Side-chain swaps in a nanobody designed against an N-acetylmuramoyl-L-alanine amidase

The target was an N-acetylmuramoyl-L-alanine amidase from a Caulobacteraceae bacterium.

Target sequence, possibly a single domain of the protein: MRQITHLVVHCTATPKNTTIASIRRYWKEALGWKSVGYHKIIEANGNIVQLAPDSAITNGVQGHNSTSLHVCYIGGKDEDDRTIGQRQAIAAVLLGWLQKYPKARICGHRDFAGVTKDCPRFSAEKEYGYLYLTAAGKPPQV

Starting nanobody, numbered sequentially rather than by an antibody scheme: QVQLVESGGGLVQAEGSLRLSCLVSGDTFDLAGLGWYRQAPGKQREFVARIYPNGRTKYADSVRGRFTISKDNSKKTLYLQMGSLQPEDTAVYYCRLVSLFVYWGQGTQVTVSS

Co-folded model of the target and the binder:
Amino acid sequence: MRQITHLVVHCTATPKNTTIASIRRYWKEALGWKSVGYHKIIEANGNIVQLAPDSAITNGVQGHNSTSLHVCYIGGKDEDDRTIGQRQAIAAVLLGWLQKYPKARICGHRDFAGVTKDCPRFSAEKEYGYLYLTAAGKPPQV
Amino acid sequence: QVQLVESGGGLVQAEGSLRLSCLVSGDTFDLAGLGWYRQAPGKQREFVARIYPNGRTKYADSVRGRFTISKDNSKKTLYLQMGSLQPEDTAVYYCRLVSLFVYWGQGTQVTVSS
């Protein structure tokens, strides 16, 4: 079982109508990846699609993936364009992970050292940090 | 707009060689996945070879060791060097560029006579 220290929020940096199929094709055919970038991806309508089990290591942030879980919203080409459904879905995913990994920290891709891109277009801990208190209302995790 | 133009096809004898070229217009060439596909009469279009931005390559088993994919970023040109050609290599060969979108050339005919 992997030890998880970070719950990382991403955007695809694409238009909102970008499909999961085109993102998977880009990973495979343009980047040459054998695995996916994120554990969960959130469509514009708020639908949560699991791309890999939480036990898998994905390609979300170079050098940090062995201890991270990754959730991504489709969008964020030029600005934080999360829909209401996407905002709520990210919160639900992060809460579920915090209940399983109560010591993990919420962050964005841009919060890692050496990252120059503005992914996910907002401060993930400032936006979602209230979830630490919400998750702490649960019994201690073993 | 990205455009792909293939050239270099033609008629060649078995065991012969051809070099296909694909000139790409636009500024996405260096960062794109690039490849060759082919379609023989009555068959589905099939993968032949792919080259990634970092220079790694992938080949279909049927062409491994006989075909070499390469590119020249300064000329915005993708190549396929085809050696030891056999009649079953007869097909229309298509250039493919992948970014968030897929672009195809119009194809070039390769005919291998016995």

All structures and binding outcomes described here came from computation, and none was measured in an experiment.

The first candidate combined Y to H at position 52, in CDR2, with S to G at position 99, in CDR3, and ranked far worse than the starting design. Binder Y52 had rested against target E29 and G32, while S99 had only grazed target Y26. After the swaps, the nanobody could not be placed reliably on the target. The smaller histidine ring may have covered less surface, or glycine may have loosened the loop, but the two effects could not be separated.

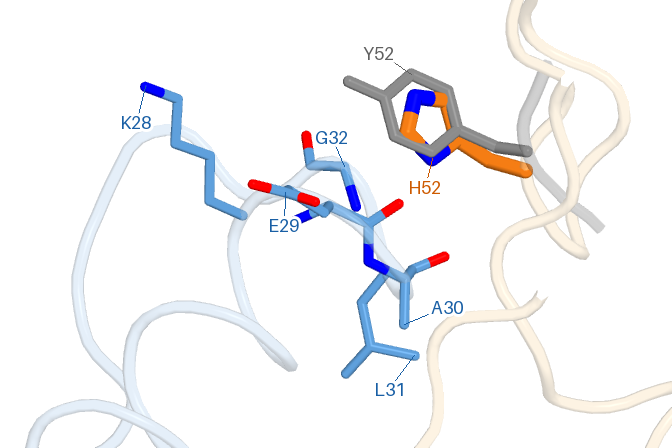
Y to H at position 52, with the old side chain in gray, the new one in orange and target K28, E29, A30, L31 and G32 in blue. The close-ups each come from a single predicted structure, whose polar contacts are dashed; only those that persist from model to model count as bonds in the text.

Swapping S to T at position 99 was predicted to boost binding. Threonine, like serine, made only marginal contact with target Y26, so the contacts did not explain the gain, although a β-branched side chain might have steadied CDR3. This candidate became the parent sequence, the best design so far and the basis for further swaps.

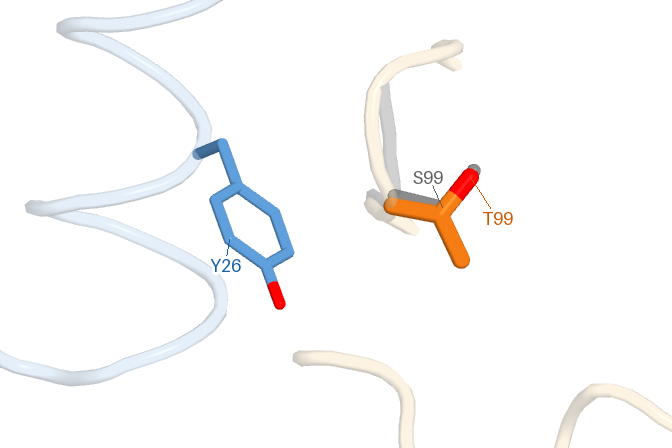
S to T at position 99, shown with target Y26.

With L to R at position 31, in CDR1, the ranking stayed about the same. Neither side chain kept a steady contact with the target, which probably explains why a change from hydrophobic to charged was tolerated. A salt bridge appeared elsewhere, between binder R50 and target E29, but brought no net advantage, and the swap was not kept.

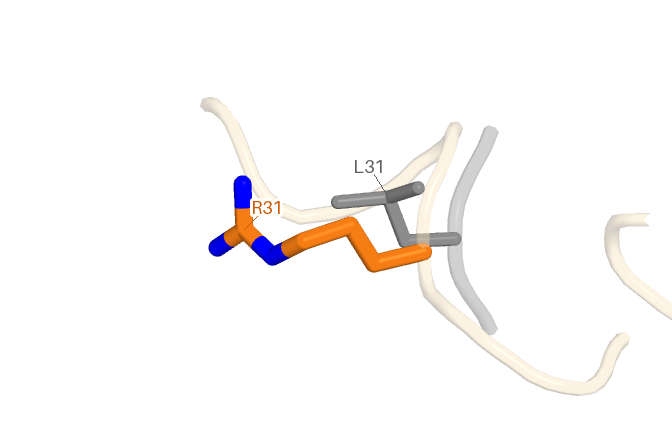
L to R at position 31, with no target residue near enough to be drawn.

Changing G to Q at position 33, also in CDR1, gave a large predicted loss. Binder G33 had lain just within reach of target E29 and A30, and the glutamine variant had no dependable modelled complex. One plausible reading is that the target helix approached too closely here to leave room for a long side chain.

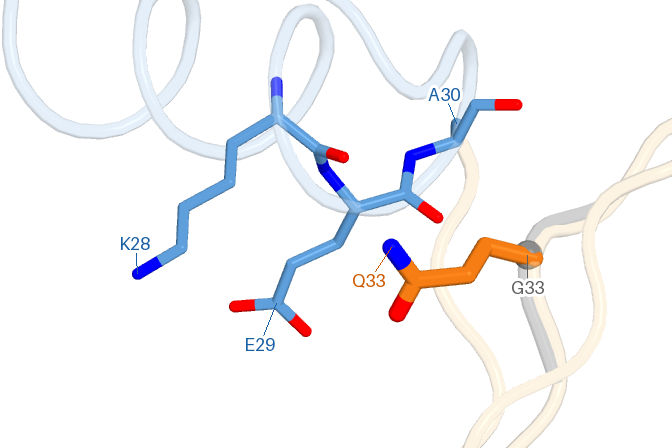
G to Q at position 33, laid onto the earlier design's pose beside target K28, E29 and A30.

A candidate carrying R to N at position 50, in CDR2, was predicted to bind far worse. In the parent sequence, R50 lay against target E29, and with asparagine the placement of the nanobody became uncertain. Asparagine is short and neutral, so it probably could neither reach the glutamate nor complement its negative charge.

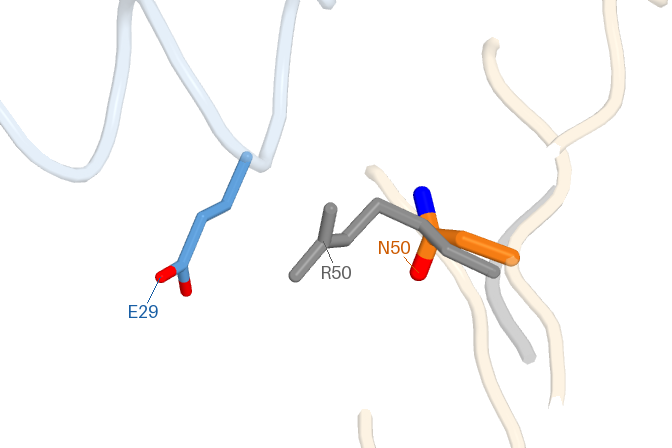
R to N at position 50, shown with target E29.

In CDR3, L to F at position 100 ranked worse than the parent sequence. The leucine had leaned on target Y26, whereas phenylalanine touched target T14 and I23 as well. Wider contact therefore did not mean a better fit, perhaps because the rigid ring could not adapt to the surface where the target's loop met its helix.

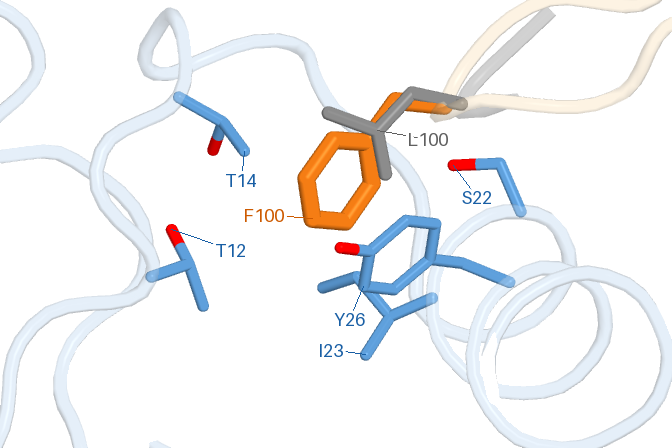
L to F at position 100, among target T12, T14, S22, I23 and Y26.

The swap of R to K at position 50 was predicted to diminish binding sharply. The arginine had contacted target E29, and no trustworthy pose emerged with lysine. Since lysine is also positive, charge alone appeared insufficient. The longer reach of arginine and its flat guanidinium group, which can donate several hydrogen bonds, may have been what mattered.

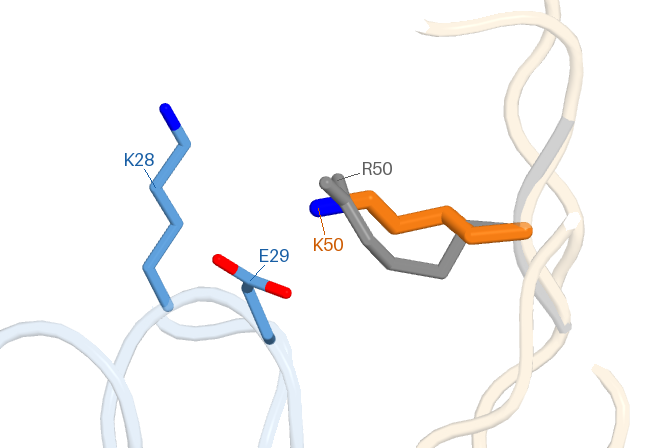
R to K at position 50, laid onto the earlier design's pose beside target K28 and E29.

Pairing R to K at position 50 with V to Y at position 102, in CDR3, produced a candidate that ranked far worse. In the parent sequence, R50 met target E29 and V102 met target R25, but the variant could not be positioned with confidence. The lysine swap had already caused a large predicted loss alone, so this result showed only that tyrosine did not rescue it.

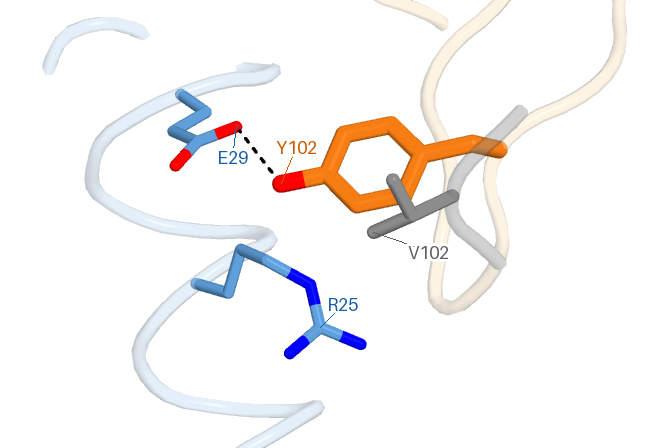
V to Y at position 102, shown with target R25 and E29.

Exchanging L to H at position 100 led to a predicted loss. Histidine preserved the leucine's contact with target Y26 and also reached target T14. Like phenylalanine, it placed a flat, inflexible ring at this site, and its greater polarity may also have made it a poorer partner for the tyrosine.

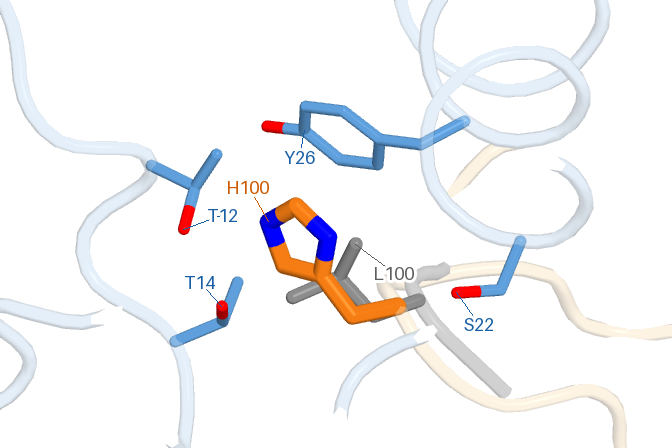
L to H at position 100, among target T12, T14, S22 and Y26.

The candidate with L to V at position 100 was predicted to bind worse. Valine sat against target T14 and Y26, where leucine had engaged Y26, so no lost contact accounted for the result. Taken with the two ring substitutions, it suggested that the site preferred an aliphatic side chain with some length and freedom to bend. The parent sequence still differed from the start only by T99.

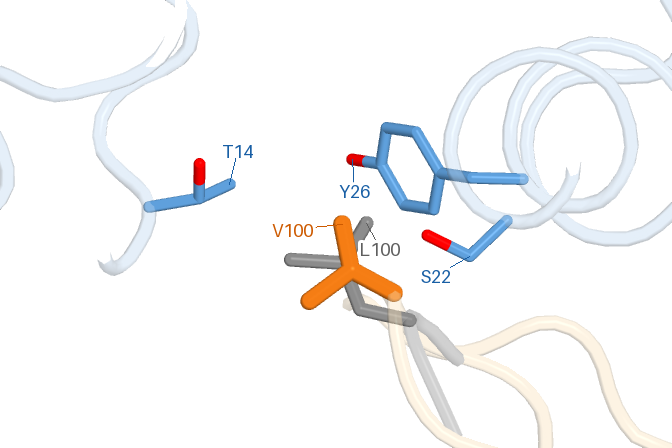
L to V at position 100, shown with target T14, S22 and Y26.

Swapping P to I at position 53, in CDR2, brought a large predicted gain. Proline had scarcely reached target A30, whereas isoleucine nestled against it and formed a hydrogen bond with it, main chain to main chain. Proline has no amide hydrogen to donate, so its replacement plausibly freed the backbone to pair with the end of the target helix.

The rest of the interface shifted too. The backbone of binder L31 gained a hydrogen bond to target Y26, binder R50 formed a salt bridge with target E29, and binder Y52 extended onto target A30, although binder L100 lost its packing against target Y26. This candidate, carrying I53 and T99, became the parent sequence.

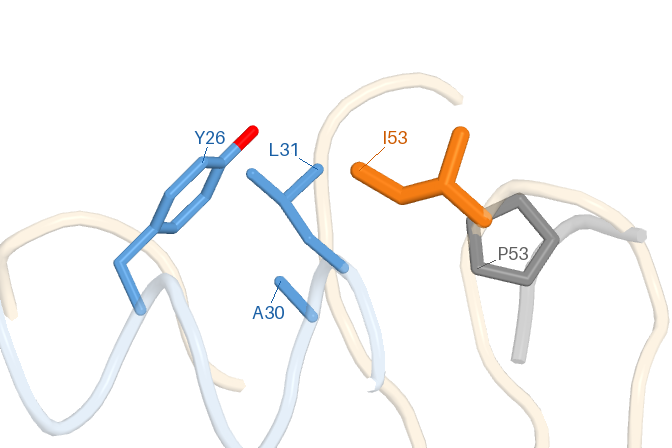
P to I at position 53, shown with target Y26, A30 and L31.

On that background, R to F at position 50 ranked far worse. Phenylalanine still lay against target E29 but could not form the salt bridge. Binder Y52 also lost contact with target A30, and binder R56 lost its hydrogen bond to the backbone of target L31, while binder L100 picked up target I23. The asparagine, lysine and phenylalanine results together implied that position 50 needed both the charge and the shape of arginine.

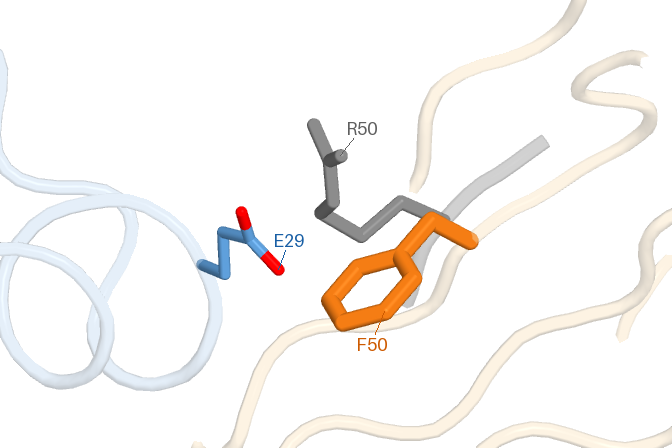
R to F at position 50, shown with target E29.

A change of V to L at position 98, in CDR3, was predicted to diminish binding. Both side chains rested on target R25 and E29. Elsewhere, binder I53 gained contact with target L31, and binder L100 with target I23 and Y26, but binder V102 came away from target R25. The larger leucine may have displaced that part of the loop, at a cost the new contacts did not repay.

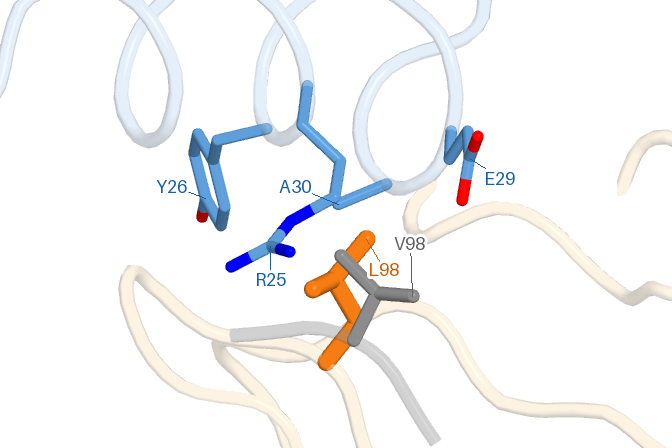
V to L at position 98, beside target R25, Y26, E29 and A30.

Combining I to G at position 53 with V to D at position 102 resulted in a large predicted loss. Glycine kept the main-chain hydrogen bond with target A30 but gave up the packing against it, and aspartate remained against target R25 without forming a salt bridge. The hydrogen bonds from binder L31 to target Y26 and from binder R56 to target L31 disappeared, and binder L100 traded target T18 for I23 and Y26. The isoleucine side chain may thus have mattered beyond its backbone bond, though neither swap was tested alone.

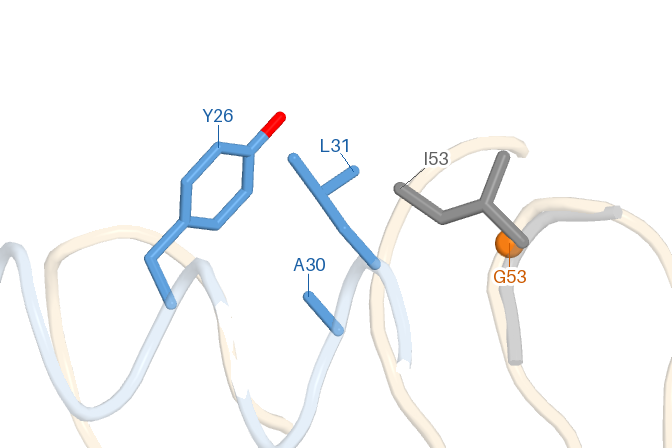
I to G at position 53, shown with target Y26, A30 and L31.

A candidate with L to I at position 31 and R to S at position 56, in CDR1 and CDR2 respectively, ranked about level with the parent sequence. Binder I31 retained the hydrogen bond to target Y26, as expected for an interaction made through the main chain. Serine had no lasting target contact, whereas R56 had bonded to the backbone of target L31 and G32. Those bonds seemed dispensable, unless isoleucine compensated for them, and neither swap was carried forward.

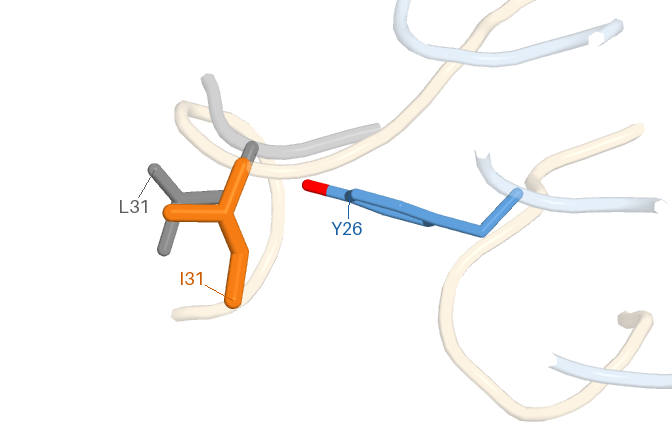
L to I at position 31, shown with target Y26.

Two adjacent CDR3 swaps, L to M at position 100 and F to E at position 101, were together predicted to boost binding. Methionine kept the leucine's contacts with target T14 and T18 and its backbone hydrogen bond to target R25, while also reaching target I23 and Y26. Its flexible, unbranched chain may have spanned the loop and helix more comfortably than phenylalanine, histidine or valine could, although those were tried on an earlier parent sequence.

Binder position 101 only brushed target R25 before and after, but glutamate could have offered a longer-range attraction to that arginine. The gain could not be assigned to either swap individually, and both were kept.

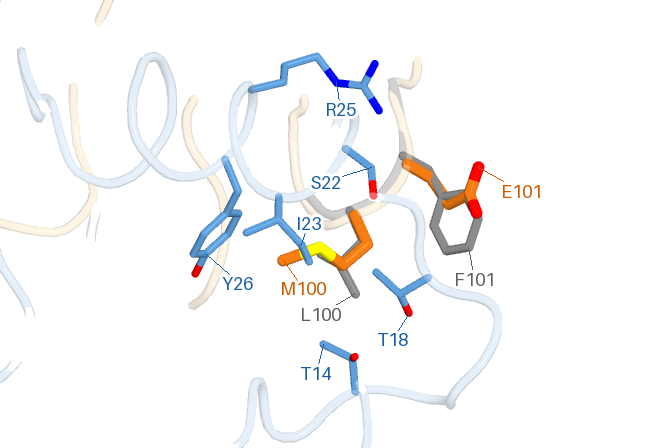
L to M at position 100 and F to E at position 101, among target T14, T18, S22, I23, R25 and Y26.

The best design overall carried I53, T99, M100 and E101. It ranked far better than the starting nanobody, and its interface was predicted with confidence.

Final sequence: QVQLVESGGGLVQAEGSLRLSCLVSGDTFDLAGLGWYRQAPGKQREFVARIYINGRTKYADSVRGRFTISKDNSKKTLYLQMGSLQPEDTAVYYCRLVTMEVYWGQGTQVTVSS

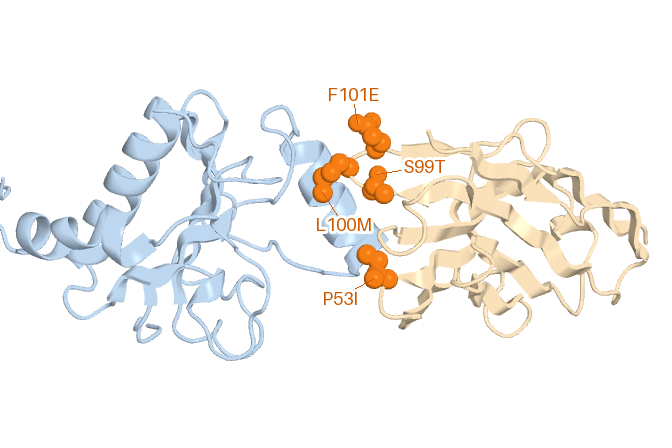
The whole final complex, with the target in pale blue, the binder in pale orange and the side chains that differ from the start as orange spheres.

Overall, the predictions favored a binder that surrounded E29 on the target helix. Binder R50 and R96 formed salt bridges with it, and Y52 and V98 lay against it. Arginine was the only residue tolerated among those tried at position 50, while R96, which also sat near the like charge of target R25, was never varied. At the end of the helix, the preferred arrangement had binder Y52 covering target E29 to G32, and a residue at position 53 that offered target A30 both a backbone hydrogen bond and a hydrophobic side chain.

In CDR3, the predictions favored compact valines at positions 98 and 102 against target R25, threonine at 99, and a long, flexible, nonpolar side chain at 100, accompanied by glutamate at 101. Binder positions 31 and 56 appeared permissive. The results argued against proline at 53, glutamine in place of glycine at 33, leucine at 98, and rings or a short branched side chain at 100, even where a swap touched more of the target.